# Tuning a two-helix minibinder against a VanZ-like protein

An arginine stands out among the largely oily side chains of this site on a VanZ-like domain-containing protein from Desulfobacterales. Our binder has 64 residues and meets the site with two helices.

Target: MKRSLQYFFYYWFPVGLYGLLIFLLSSGPIPEGGPEFFQADKVAHFFIFAGLGALCLRTLNTTALGNKVLAVLLLSMVLSSGYGISDEIHQYFIPSRNSDILDALADICGSIAGVLVYWRIFIFRRGN

Starting binder: MDEPLPRSFRAMFRALEAVLKARKYAEEADENGSDPEKARRAIYDAHFALFEMVFVTAYLDAQQ

Structure prediction before any mutation:
């Protein structure tokens, strides 16, 4: 079915690829010497996981759960935040990587913000 | 519906390429002391490509 394949590559594939790319980027060594790298890292965590949250909501809203606004919002937040937490746990076992509570908080806050912003713009109250 | 896929796939391939480049340069800098500033720039470029991927996929796609 052409439409089933289009739906998969249109909705699910971007989520899966984005998650994989986050993992690939977070699992490599950190180049030394950037004084702004510390603060930029927190901002990057926030916006990267805001993107994941938005993609999760975008995709889950097309499923049967899309009829249940609260369920789809919460599931999107949990999946994105959970992936961020698991990514920080993974980084904990890489000694050259920093893994601290502020990174996990940025992942969670970003995930929530991304879900809420996407919902506000594209799902909540069409036409203000 | 069918038309947004080419833009999304271009953004996704750019993000994939940027992330793989960032990993390659970071690993080279770690392993043999190669230019760490090149690695840092590639990492920034990868983050920007990921942001672009989300924007193209989620924003342009969600235009109803």
């Amino acid at each position: 079915m052409k439409r089933s394949l289009q739906y998969f590559f249109y909705y699910w594939f971007p989520v899966g690829l984005y998650g994989l790319l986050i993992f690939l980027l977070s699992s490599g060594p950190i180049p030394e010497g950037g004084p702004e790298f510390f603060q930029a890292d927190k901002v990057a965590h926030f916006f990267i996981f805001a993107g994941l949250g938005a993609l999760c909501l975008r995709t889950l809203n097309t499923t049967a759960l899309g009829n249940k606004v609260l369920a789809v919002l919460l599931l999107s937040m949990v999946l994105s935040s959970g992936y961020g937490i698991s990514d920080e746990i993974h980084q904990y076992f890489i000694p050259s990587r920093n893994s601290d509570i502020l990174d996990a908080l940025a992942d969670i806050c970003g995930s929530i913000a991304g879900v809420l912003v996407y919902w506000r713009i594209f799902i909540f109250r069409r036409g203000n | 519906m069918d038309e947004p896929l080419p833009r999304s796939f271009r953004a996704m391939f750019r993000a994939l390429e940027a992330v793989l480049k960032a990993r390659k340069y970071a690993e080279e800098a770690d392993e043999n002391g190669s230019d760490p500033e090149k690695a840092r720039r590639a990492i920034y470029d990868a983050h920007f490509a990921l942001f672009e991927m989300v924007f193209v996929t989620a924003y342009l796609d969600a235009q109803q």

All structures and binding outcomes here are computed estimates, and none has been measured. At each step, a script mutates the best design so far, called the incumbent.

## Step 1

Q: What does D30Y/R40Y do?

A: It scores about level with the incumbent, which stays. Tyr30, on helix 1, keeps target Pro29 and adds Ser96. Tyr40, on helix 2, hydrogen-bonds to the target's loop backbone at Pro31, Glu32 and Gly34. Binder Arg23 loses its original hydrogen bonds, which may offset these gains.

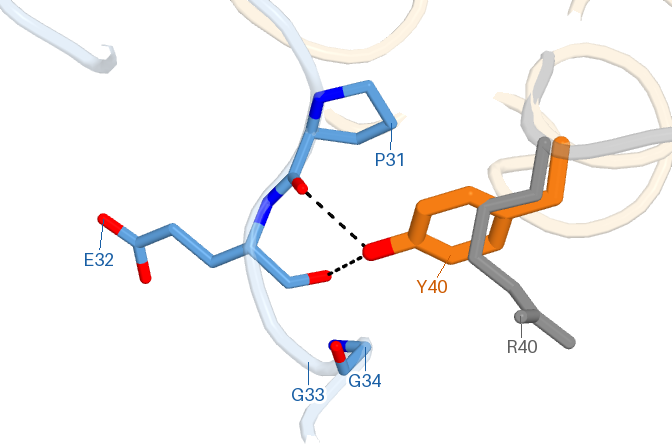
R40Y beside target Pro31, Glu32, Gly33 and Gly34, with the old side chain gray, the new one orange and the target blue. In every panel, a dashed line is a polar contact in that particular model; the text goes by what most predictions agree on, which may be fewer bonds.

## Step 2

Q: How does R40S/F51Y fare?

A: Another near tie, so neither mutation is kept. The short Ser40 trades target Pro31 and Gly34 for Pro35. Tyr51 rests against target Phe47 and Ile48, just as the phenylalanine does.

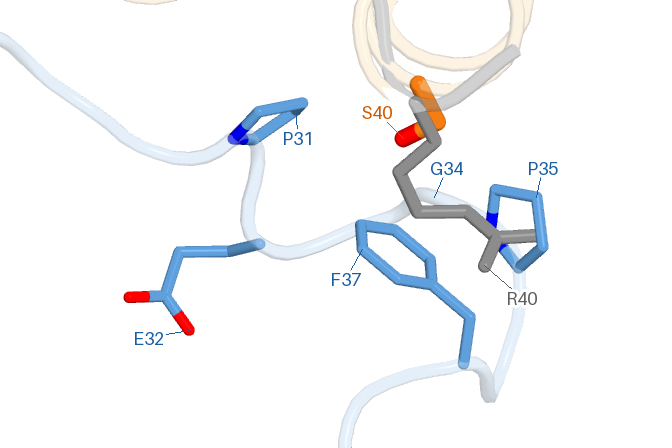
R40S with target Pro31, Glu32, Gly34, Pro35 and Phe37.

## Step 3

Q: What about D2P/A26T/T57I?

A: The trio scores above the incumbent and replaces it. Pro2 grazes target Gln6, and Thr26 reaches target Pro31 as well as Pro29. On helix 2, Ile57 swaps a backbone hydrogen bond to target Arg58 for packing against it, while retaining Pro14 and Leu55. Isoleucine plausibly suits this greasy patch, though no mutation is tested alone.

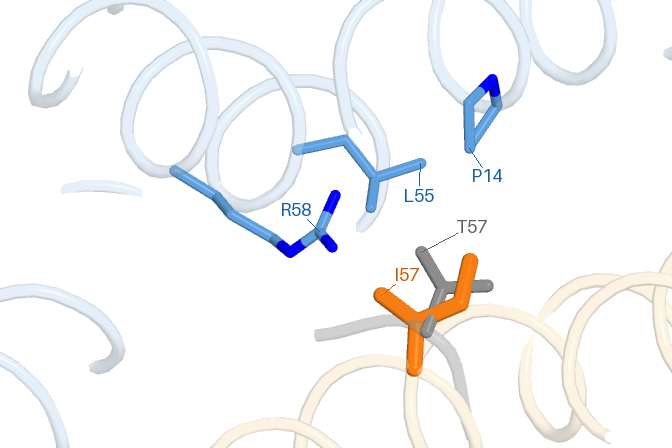
T57I among target Pro14, Leu55 and Arg58.

## Step 4

Q: Where does A15Y/T26V land?

A: Far below the incumbent, and it is discarded. Tyr15 leans on target Leu21, which alanine only brushes, and Val26 keeps threonine's two target prolines. Binder Arg23 loses target Ser27 and Gly28. The bulky ring may displace helix 1, but the contacts hardly explain so large a drop.

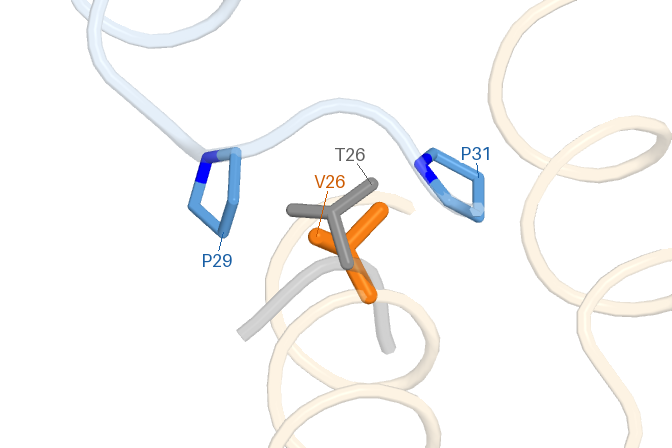
T26V next to target Pro29 and Pro31.

## Step 5

Q: What happens with R23K/R40E/A46V?

A: It scores below the incumbent and is dropped. Lys23 still touches target Leu24 but lacks arginine's hydrogen bonds to that backbone and Ser27. Glu40 keeps only target Phe37, losing the backbone bond to Glu32, whose negative charge could repel it. Val46 meets target Leu25, as alanine does.

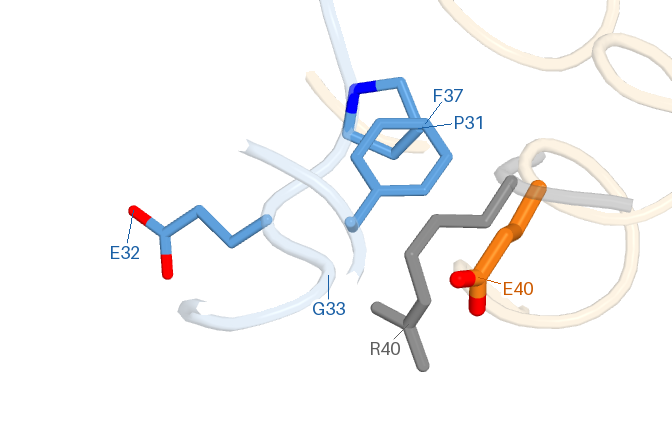
R40E with target Pro31, Glu32, Gly33 and Phe37.

## Step 6

Q: And I43L/A46Y/D61N?

A: This scores far below the incumbent, which holds. Leu43 adds target Leu25, and Tyr46 adds target Ile48. Neutral Asn61, however, gives up aspartate's salt bridge to target Arg58 and hydrogen bond to Tyr10. Both the lost charge and crowding by Tyr46 are plausible causes.

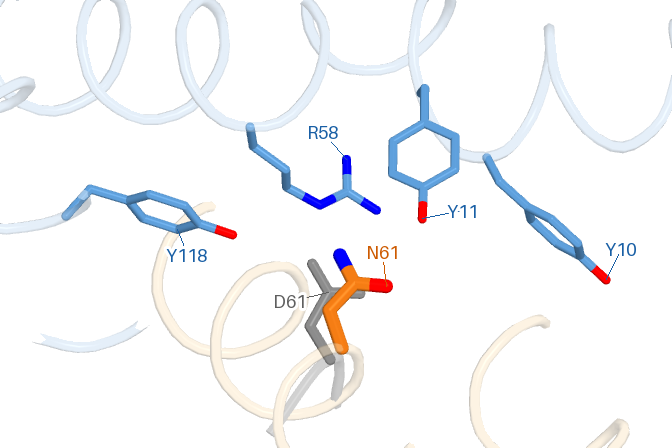
D61N near target Tyr10, Tyr11, Arg58 and Tyr118.

## Step 7

Q: What does M12Q do alone?

A: It scores above the incumbent and is carried forward. On helix 1, Gln12 keeps methionine's contacts with target Pro14 and Leu17 but releases Phe13, while binder Leu5 picks up target Met1. The gain belongs to this mutation, although the contacts do not reveal why a polar side chain helps.

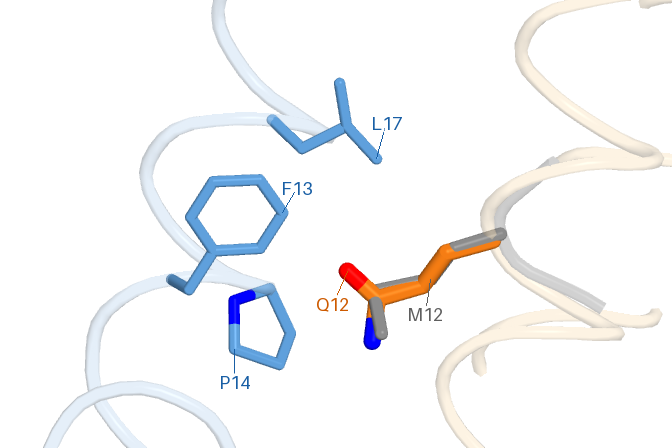
M12Q beside target Phe13, Pro14 and Leu17.

## Step 8

Q: How does P6M/D30Y compare?

A: Scoring above the incumbent, the pair takes over. Tyr30 again spans target Pro29 and Ser96, and aromatic rings generally sit well against proline. Position 6 has no steady target contact either way, but removing its proline could alter the start of helix 1, so the credit stays unassigned.

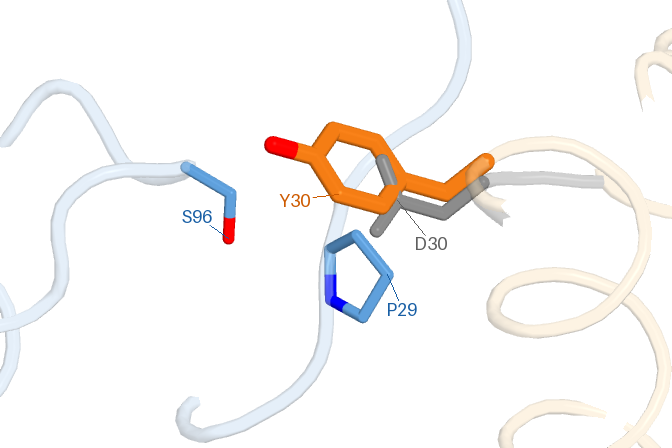
D30Y with target Pro29 and Ser96.

## Step 9

Q: What comes of A15K/A58V?

A: It scores far below the incumbent and is set aside. Lys15, like alanine, only skims target Leu21, but brings a charge near that oily surface. Val58 adds target Tyr118 to Phe122, while binder Asp61 loses its hydrogen bond to Tyr118 and binder Ala62 leaves Phe122. Valine may be wedging the end of helix 2 away.

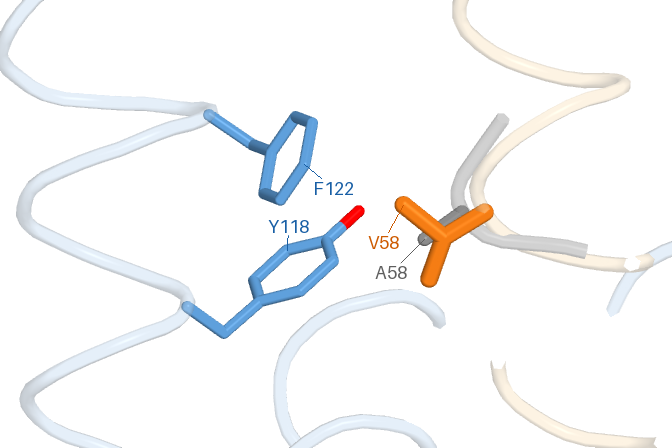
A58V against target Tyr118 and Phe122.

## Step 10

Q: What follows from R40Y/Y44G/H47Q?

A: The score is about unchanged, so the incumbent remains. Tyr40 spreads along the target loop from Ile30 to Phe38 and bonds to Pro31's backbone. Meanwhile, Gly44 gives up target Phe37, and Gln47 keeps target Ile48 but loses Ala44. Gains and losses may cancel.

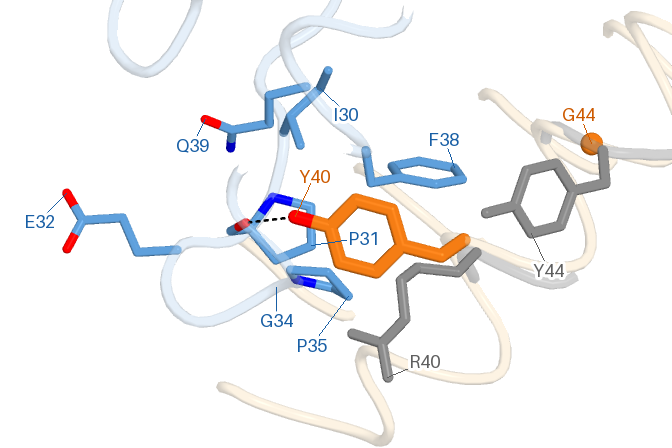
R40Y and Y44G with target Ile30, Pro31, Glu32, Gly34, Pro35, Phe38 and Gln39.

## Step 11

Q: What about R40Y by itself?

A: It roughly matches the incumbent and is not adopted. The backbone hydrogen bond moves from target Glu32 to Pro31, and packing shifts from Phe37 to Gly34. The loop seems to accept either side chain.

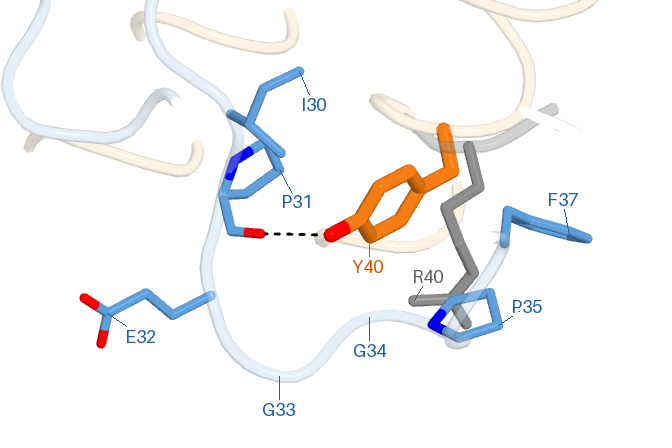
R40Y along the target stretch from Ile30 to Pro35, with Phe37.

## Step 12

Q: How does V19W/R40V/D61Q turn out?

A: The incumbent stays, as this scores far below it. Trp19 meets the same target leucines as valine (Leu21, Leu24 and Leu25), but binder Arg23 loses target Ser27 and Gly28, suggesting crowding. Val40 cannot make arginine's bond to the loop. Gln61 hydrogen-bonds to target Tyr11 and Arg58, but forms no salt bridge.

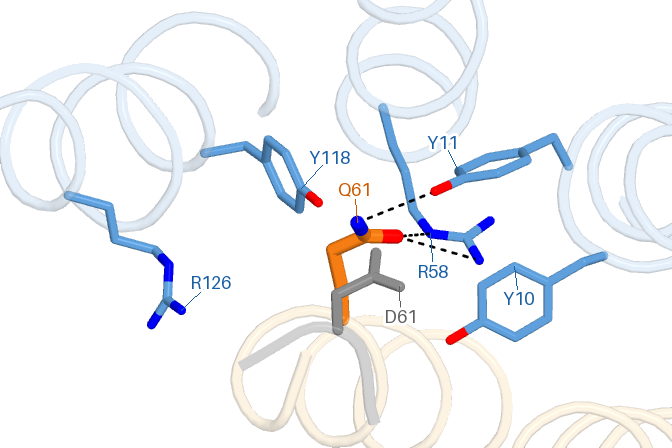
D61Q among target Tyr10, Tyr11, Arg58, Tyr118 and Arg126.

## Step 13

Q: Where does S8A/R40F/I57L/D61S end up?

A: Below the incumbent, so all four are dropped. Position 8 stays marginal, and Leu57 keeps isoleucine's partners. Phe40 covers the target loop without hydrogen-bonding to it. Ser61 bonds to target Tyr10 and Arg58, but the salt bridge is again missing, a possible reason for the decline.

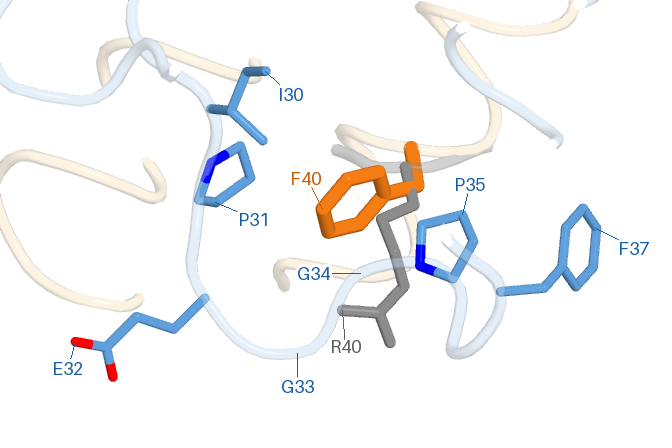
R40F with target Ile30 through Pro35, plus Phe37.

## Step 14

Q: What is the effect of R23F/L50I?

A: The pair scores below the incumbent and is not kept. Phe23 touches target Ser27 and Gly28, but its ring cannot replace arginine's hydrogen bonds. Ile50 retains target Tyr18, Leu21 and Ile48, though binder Ala46 and Val54 lose target Leu25 and Leu55, respectively. Either mutation could be responsible.

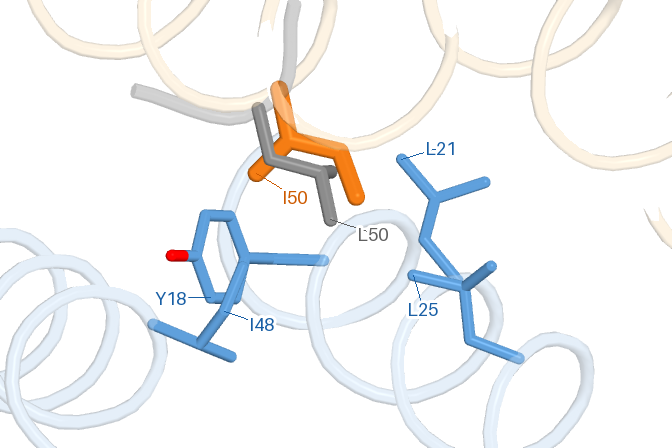
L50I among target Tyr18, Leu21, Leu25 and Ile48.

## Step 15

Q: How about L5H/Q12R/H47F?

A: It scores far below the incumbent and goes no further. His5 loses leucine's hold on target Phe9 and Tyr10, while Arg12 keeps target Leu17 but loses Pro14. Phe47 gains target Leu25, apparently too little to offset the loosened start of helix 1.

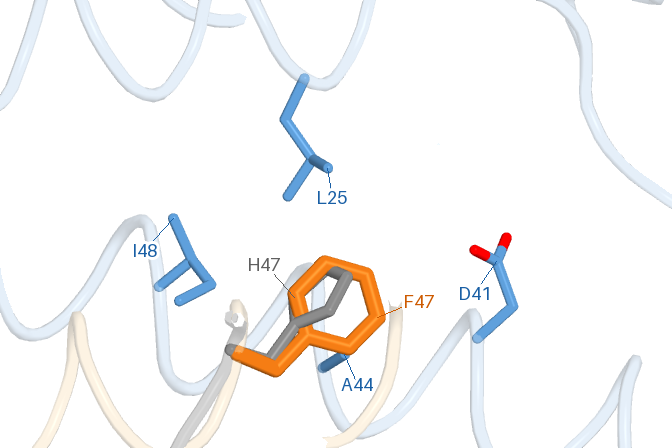
H47F with target Leu25, Asp41, Ala44 and Ile48.

## Step 16

Q: What does E37D change?

A: Very little: it scores about even with the incumbent, which stands. Neither acid makes a steady target contact from this spot on helix 2, and the charge is conserved.

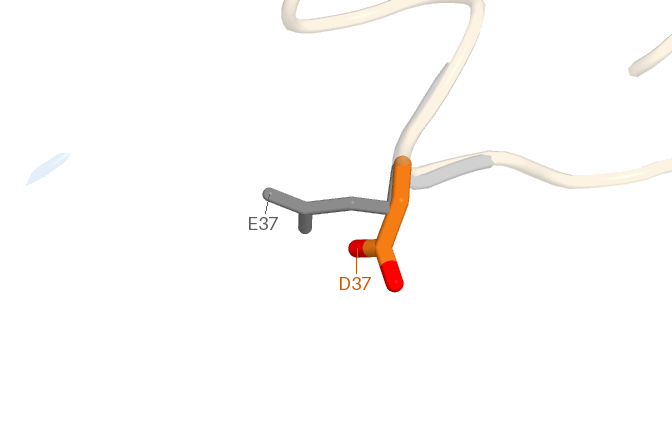
E37D, with no target residue near enough to draw.

## Step 17

Q: How does E31Y/S34G/H47Q/F51I do?

A: It scores above the incumbent, and all four are carried forward. Tyr31 joins binder Tyr30 on target Pro29. Ile51 packs against target Phe47 and Ile48, where the incumbent's phenylalanine no longer makes steady contact. Gln47 keeps histidine's partners, and loop residue Gly34 stays off the target. The new packing is a plausible but unisolated cause.

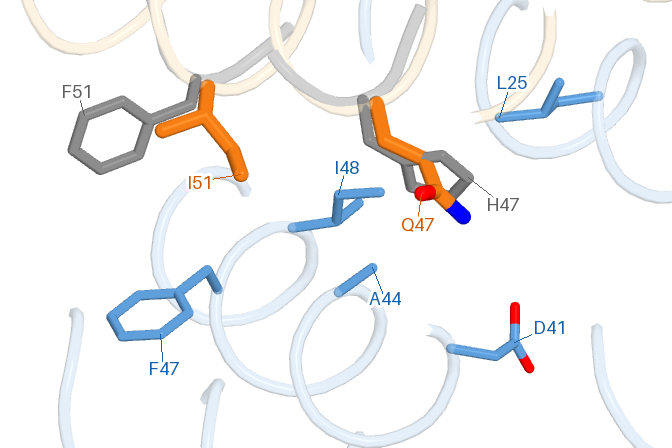
H47Q and F51I with target Leu25, Asp41, Ala44, Phe47 and Ile48.

## Step 18

Q: What happens with T26A/Y30D/R40S/V54A?

A: It scores below the incumbent and is left behind. Ala26 sits against target Pro29, but Asp30 loses target Ser96, and binder Tyr31 slips off Pro29. Ser40 forfeits the bond to target Glu32, and Ala54 no longer reaches target Leu55. Shrinking four side chains probably leaves too little packing.

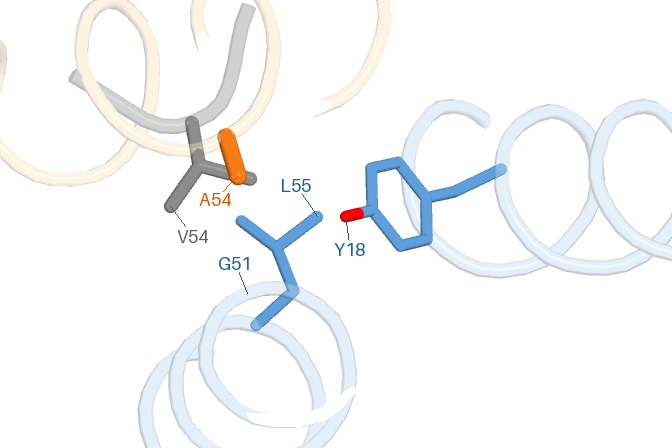
V54A beside target Tyr18, Gly51 and Leu55.

## The resulting design

The best design comes from step 17 and carries D2P/P6M/M12Q/A26T/D30Y/E31Y/S34G/H47Q/F51I/T57I. It scores far above the start, with a confidently predicted interface.

Final binder: MPEPLMRSFRAQFRALEAVLKARKYTEEAYYNGGDPEKARRAIYDAQFALIEMVFVIAYLDAQQ

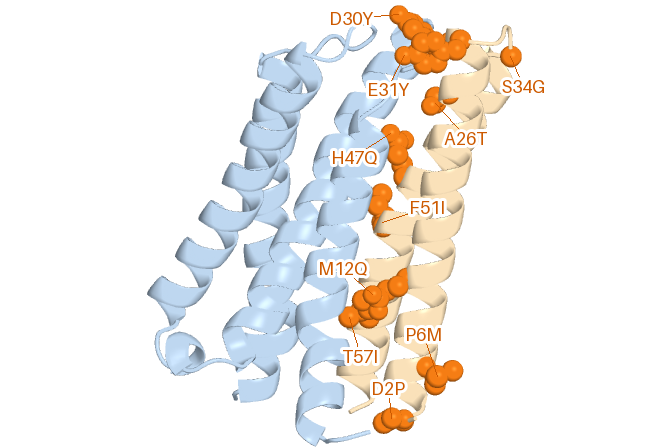
The whole final complex, with the target pale blue, the binder pale orange and side chains that differ from the start as orange spheres.

## What this target wants

The predictions favor a hydrophobic core of moderately sized side chains. Binder Leu16, Val19, Ala46 and Leu50 cover the patch around target Leu21 and Leu25, while Ile51, Met53, Val54 and Ile57 meet target Phe47, Tyr18, Leu55 and Pro14. At the edges, they favor binder Leu5 and Phe9 against target aromatics, glutamine at 12, and tyrosines at 30 and 31 over target Pro29.

Two charged binder residues look worth keeping: Asp61, paired with target Arg58, and Arg23, bonded to the backbone of target Leu24. Every design replacing either scores below its incumbent, though always with other mutations present. Position 40 accepts arginine or tyrosine about equally.

The same caveat applies to what the predictions disfavor: larger side chains at binder positions 15, 19, 46 and 58. Added contacts do not guarantee stronger predicted binding, particularly when the polar anchors are disturbed.